# Editing a minibinder against a Dyadobacter DUF1735 protein

The target is a DUF1735 domain-containing protein from Dyadobacter.

Target sequence: MKKLSRSLTTMLMVLVALSLSCTDHDIPEKIALKTLPIFSNPNQLKCSIVFALDVVRTGELPVKEYGAVYSANFDGHSPLTPTPTIETNLKVVFDLPASTGYKEEIGPQLCTNNIYYRAYAILIDDSVIYGDILHFRVD

Starting binder: NEYFELFRKVQQMLKSKMSPREIVKEALKMLREVVKRKGKIPSEQIKNVFIQIIIQTLRKKFGISRKEAKRLIKKLSQ

All structures and binding effects here are model predictions, not experimental findings.

## N to G at position 1

The predicted verdict on N to G at position 1 is essentially unchanged binding. The binder's N1 has no steady target contact, and G1 only grazes the target's S78, so little is at stake. The starting design remains the reference, the best design so far.

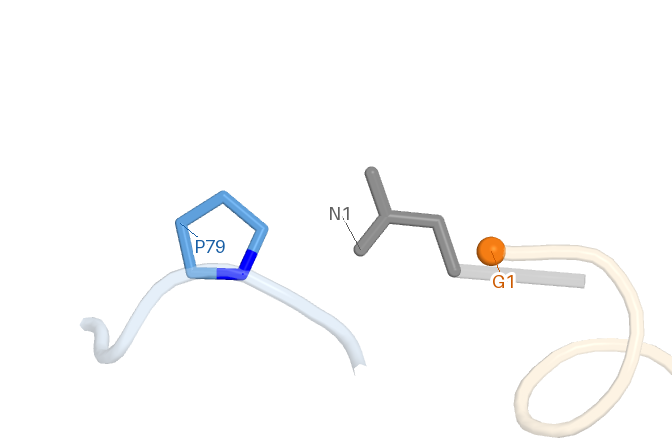
N to G at position 1 near the target's P79, with the old side chain gray, the new one orange and target residues blue. Only one of the repeated predictions is pictured each time, with dashes for its possible hydrogen bonds; the text goes by what most predictions agree on, which may be fewer bonds.

## K to Y at position 60

With K to Y at position 60, predicted affinity falls. K60, on binder helix 3, forms salt bridges with the target's D95 and E105, rests against V93 and hydrogen-bonds to its backbone. The mutant cannot be placed confidently, but tyrosine plausibly suffers from bringing no positive charge to this acidic patch. K60 stays.

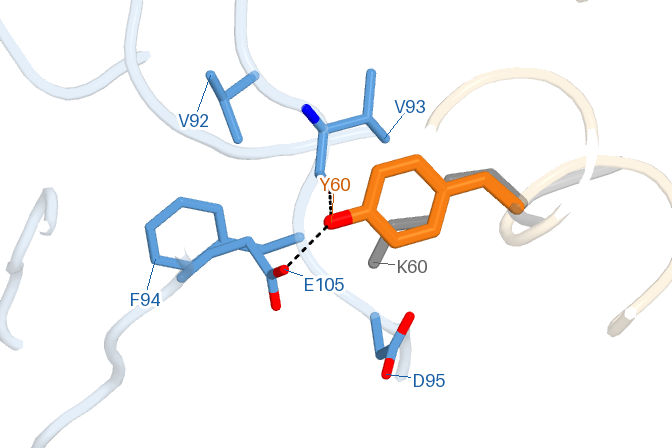
K to Y at position 60, with the target's V92, V93, F94, D95 and E105.

## R to S at position 59

R to S at position 59 likely makes a looser binder than the reference. The binder's R59 also pairs with the target's E105. The mutant's pose is uncertain, though a short, neutral serine could not keep that salt bridge. R59 stays.

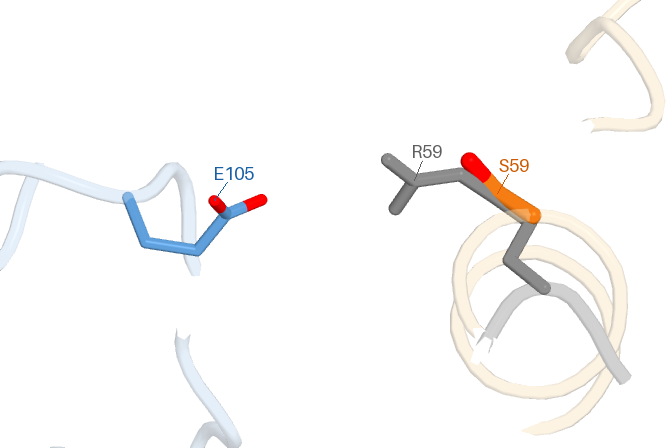
R to S at position 59, with the target's E105.

## Q to F at position 11 and Q to L at position 56

Following Q to F at position 11 and Q to L at position 56, the binder is predicted to bind more weakly. Q11, on helix 1, lies against the target's K91 and hydrogen-bonds to its backbone, while the binder's Q56 brushes the target's K91, V92, V93 and E105. Neither replacement side chain can hydrogen-bond, which may matter beside an exposed strand. With two edits and no reliable pose, I can't single out either, and both are dropped.

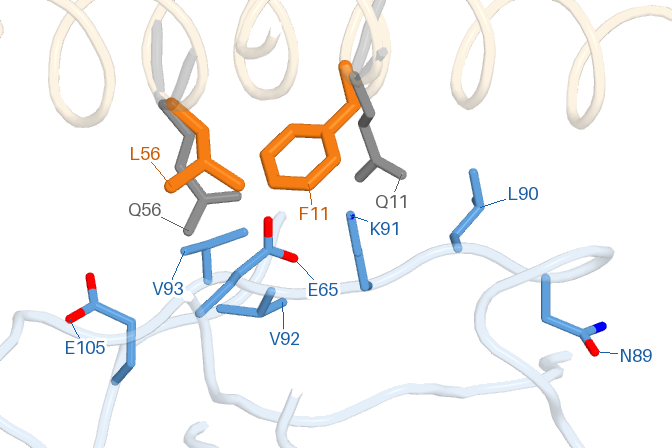
Q to F at position 11 and Q to L at position 56, laid onto the earlier design's pose, with the target's E65, N89 to V93 and E105.

## R to A at position 8

R to A at position 8 appears, in the model, to impair binding severely. R8 reaches from helix 1 to a target loop, hydrogen-bonding to the E87 backbone and leaning on T88. Alanine is probably too small to do either, and the mutant has no dependable pose. The reference stands.

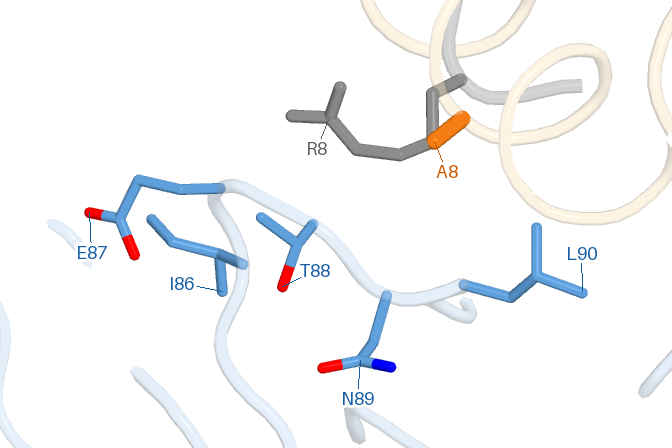
R to A at position 8, with the target's I86 to L90.

## R to L at position 8

R to L at position 8 strengthens predicted binding. Leucine gives up arginine's contacts and settles against the target's N89. The binder's Q11 gains a hydrogen bond to the N89 backbone, its N1 gains one to the H77 backbone, and its F4 meets P79, although its Q52 loses the bond to Q109.

Arginine's hydrogen bond is evidently dispensable. My reading is that leucine supplies bulk that alanine lacks and lets helix 1 sit better. This mutant becomes the reference.

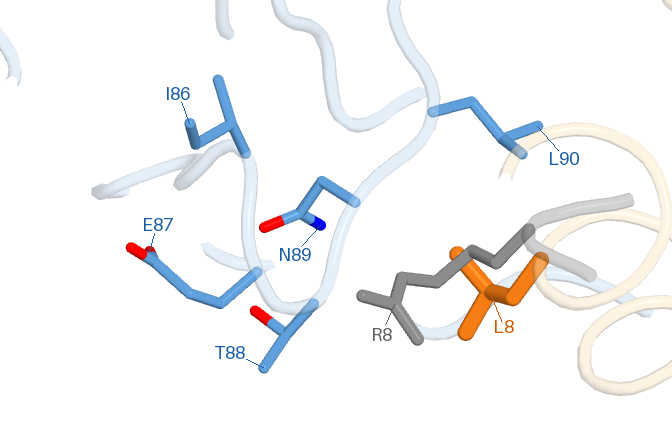
R to L at position 8, with the target's I86 to L90.

## Q to M at position 45

The computed verdict on Q to M at position 45 is improved binding. In the reference, Q45 on helix 3 only skims the target's F74, D75, L110 and C111. M45 packs against the first three, and the binder's F4 also picks up F74. A flexible, nonpolar side chain seems to suit this largely hydrophobic patch, enough to outweigh the loss of the binder's N1, F4 and S43 contacts with H77, P79 and D75 respectively. M45 is carried forward.

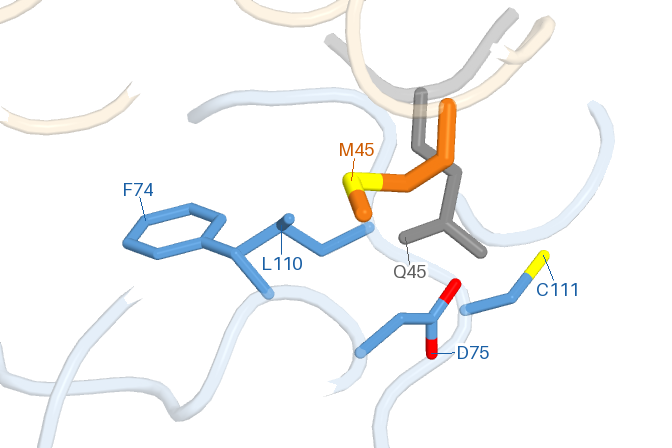
Q to M at position 45, with the target's F74, D75, L110 and C111.

## L to F at position 8 and Q to N at position 11

With L to F at position 8 and Q to N at position 11, modelled affinity falls sharply. L8 sits on the target's N89 and L90, while Q11 bonds to the backbone of N89 and K91. The ring may be too bulky, or the shorter asparagine may not reach. No trustworthy pose emerges, and the edits cannot be separated. Neither is kept.

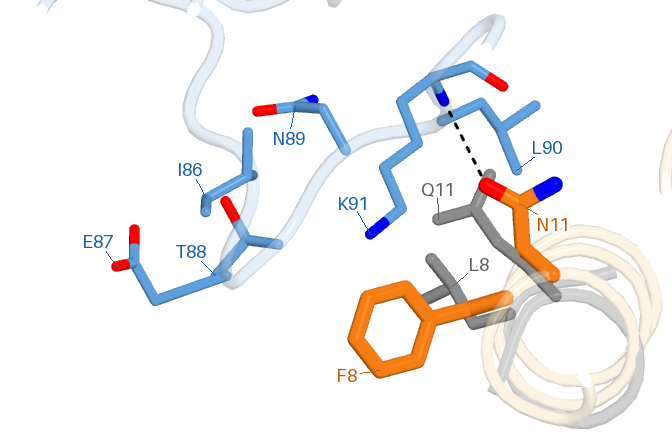
L to F at position 8 and Q to N at position 11, with the target's I86 to K91.

## K to L at position 70

K to L at position 70 likely makes a tighter binder than the reference. Neither residue, on binder helix 4, touches the target steadily, so the contacts don't explain the gain. An effect on the binder's own fold is possible, but that is a guess. L70 joins the reference.

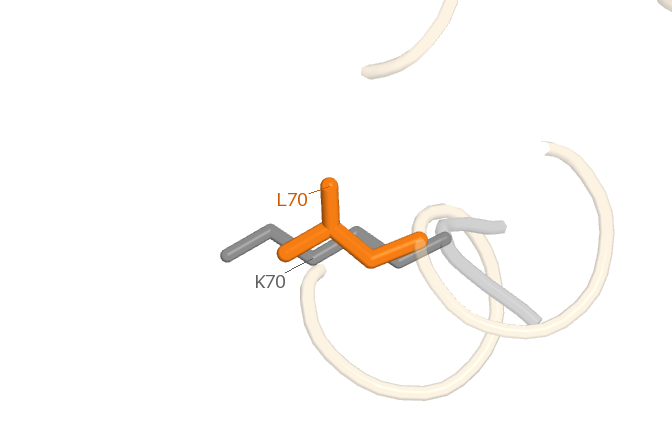
K to L at position 70, with no target residue close enough to draw.

## L to K at position 8

Following L to K at position 8, the binder is predicted to bind far more weakly. Leucine's packing on the target's N89 gives way to glancing contacts with E87, T88 and L90. Despite new contacts from the binder's N1 and F4, its Q11 loses both the N89 hydrogen bond and its packing on K91. Lysine seems to offer neither leucine's fit nor arginine's backbone bond. L8 stays.

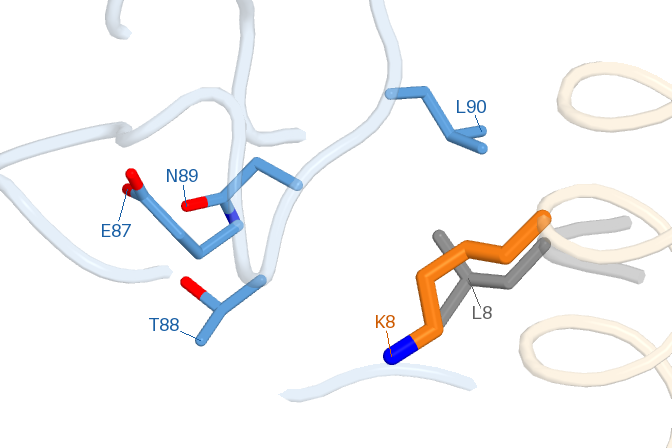
L to K at position 8, with the target's E87, T88, N89 and L90.

## V to L at position 49

V to L at position 49 appears to impair predicted binding badly. V49, on helix 3, rests on the target's F74, and leucine adds P108. Some other contacts form too, but the binder's M45 loses L110, its N48 loses Q109 and its Q11 loses the bond to N89. The extra carbon probably nudges the binder out of a snug fit, so V49 stays.

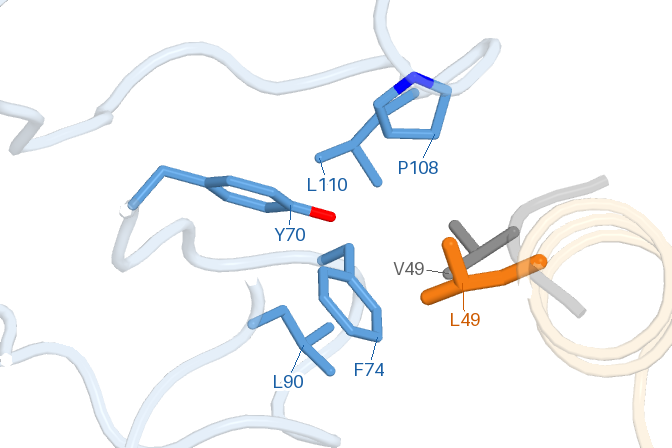
V to L at position 49, with the target's Y70, F74, L90, P108 and L110.

## L to P at position 14

L to P at position 14 leaves computed binding about the same. L14, on helix 1, only grazes the target's E65 and V93, and proline makes no lasting contact. Proline often disrupts helices, so this suggests the interface depends little on this spot. The reference keeps L14.

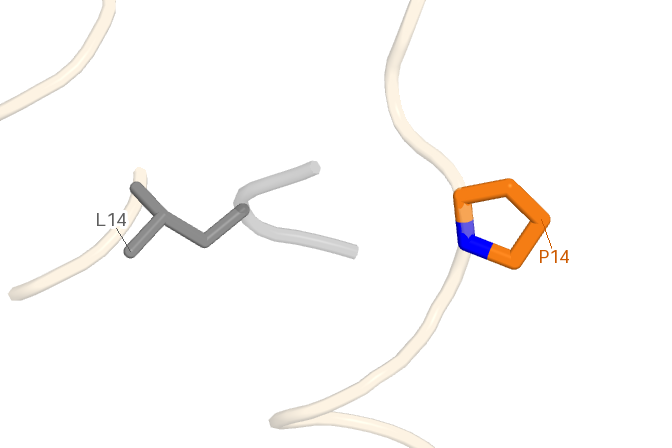
L to P at position 14, with the old binder laid onto the new pose and no target residue close enough to draw.

## I to V at position 46 and Q to F at position 52

The predicted verdict on I to V at position 46 and Q to F at position 52 is improved binding. Both lie on helix 3. V46 has less contact with the target's H77 than isoleucine does, while F52 keeps glutamine's packing on G107 and P108 and extends it to V92. The binder's S43 regains its hydrogen bond to D75, and its K60 loses the salt bridge to E105.

An aromatic ring covering nonpolar surface is an attractive explanation, but neither edit is tested alone. Both go into the reference.

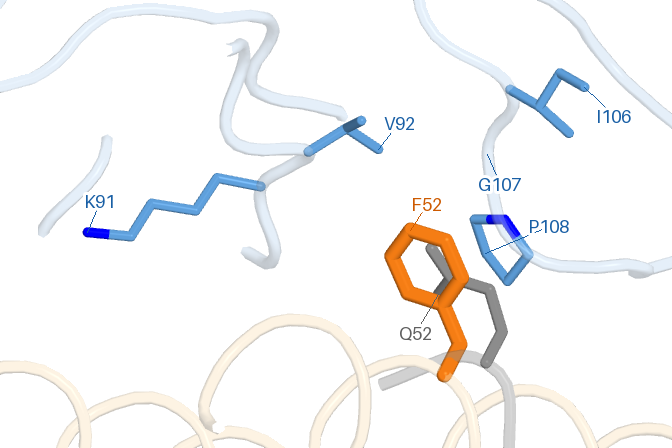
Q to F at position 52, with the target's K91, V92, I106, G107 and P108.

## Q to D at position 11 and I to S at position 53

With Q to D at position 11 and I to S at position 53, expected affinity falls. Q11 bonds to the target's N89 and K91 backbone, and both it and I53 lie against L90. Neither shorter replacement holds a steady contact. The binder's N1 and F4 shift toward the target's D75 to H77, while its L8 loses N89. Lost hydrogen bonds, poorer cover of L90 or both could be responsible. The pair is discarded.

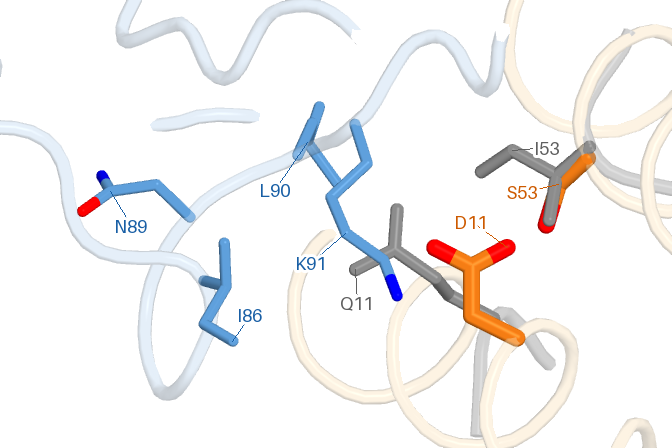
Q to D at position 11 and I to S at position 53, with the target's I86, N89, L90 and K91.

## F to L at position 4

F to L at position 4 likely makes the binder neither tighter nor looser. F4, on helix 1, spans the target's F74, S78, P79 and L90, whereas leucine just brushes F74 and L90. The binder's S43 and M45 also lose D75. Its L8 gains packing on L90, which may compensate, but the contacts don't fully explain the tolerance. F4 stays.

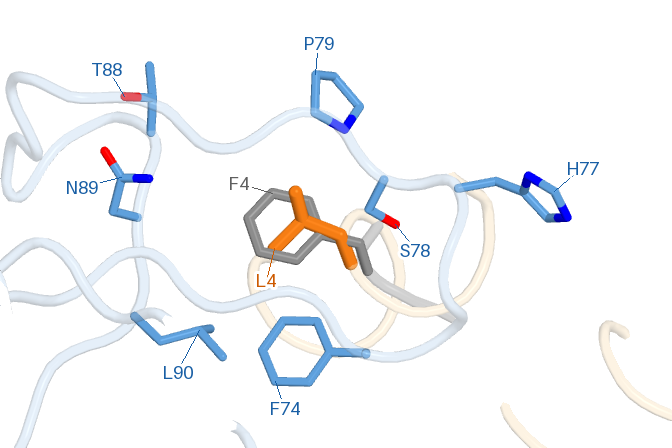
F to L at position 4, with the target's F74, H77 to P79 and T88 to L90.

## L to F at position 14

Following L to F at position 14, the binder is predicted to bind about as strongly as before. Leucine skims the target's E65, K91 and V93, and phenylalanine skims only E65. The binder's K60 recovers its salt bridge to E105 without clear benefit. As with proline, the position seems peripheral, and L14 stays.

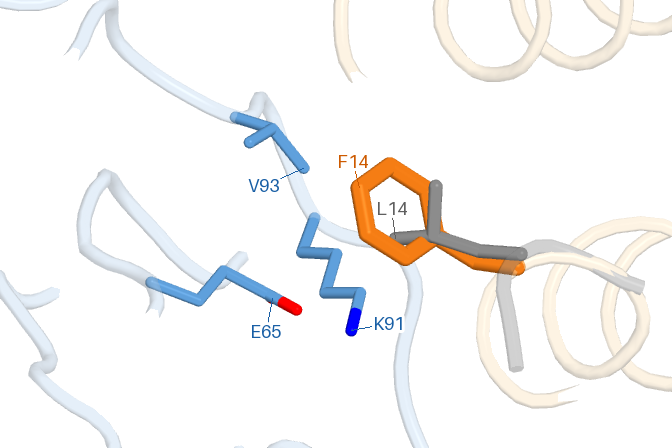
L to F at position 14, with the target's E65, K91 and V93.

## What this target wants from a binder

The best design carries L8, M45, V46, F52 and L70. It has a confidently modelled interface and is predicted to bind far better than the start.

Final binder: NEYFELFLKVQQMLKSKMSPREIVKEALKMLREVVKRKGKIPSEMVKNVFIFIIIQTLRKKFGISRKEALRLIKKLSQ

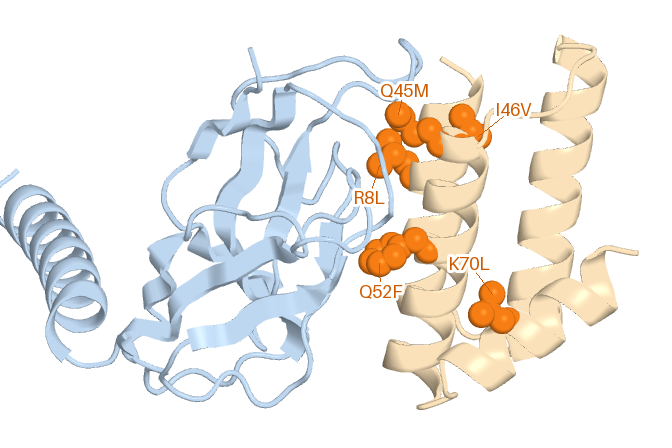
The whole final complex, with the target pale blue, the binder pale orange and side chains that differ from the start as orange spheres.

The predictions favor well-fitted nonpolar side chains over the target's F74, L90, V92, P108 and L110, supplied here by the binder's F4, F7, M45, V49, F52 and I53. Size matters: binder position 49 prefers valine to leucine, while position 4 tolerates leucine. Position 8 does best with leucine against the target's T88 and N89.

They also favor keeping the binder's Q11 and Q56, which hydrogen-bond to the target backbone at N89, K91 and V93, although both are only ever changed in paired edits. Binder positions 59 and 60 appear to need long, positive side chains facing the target's E105 and D95.

The models argue against alanine or lysine at binder position 8, leucine at 49, and removing either of those positive charges. Positions 1 and 14 show little preference among the residues tried, and leucine at 70 is favored for reasons the interface does not reveal.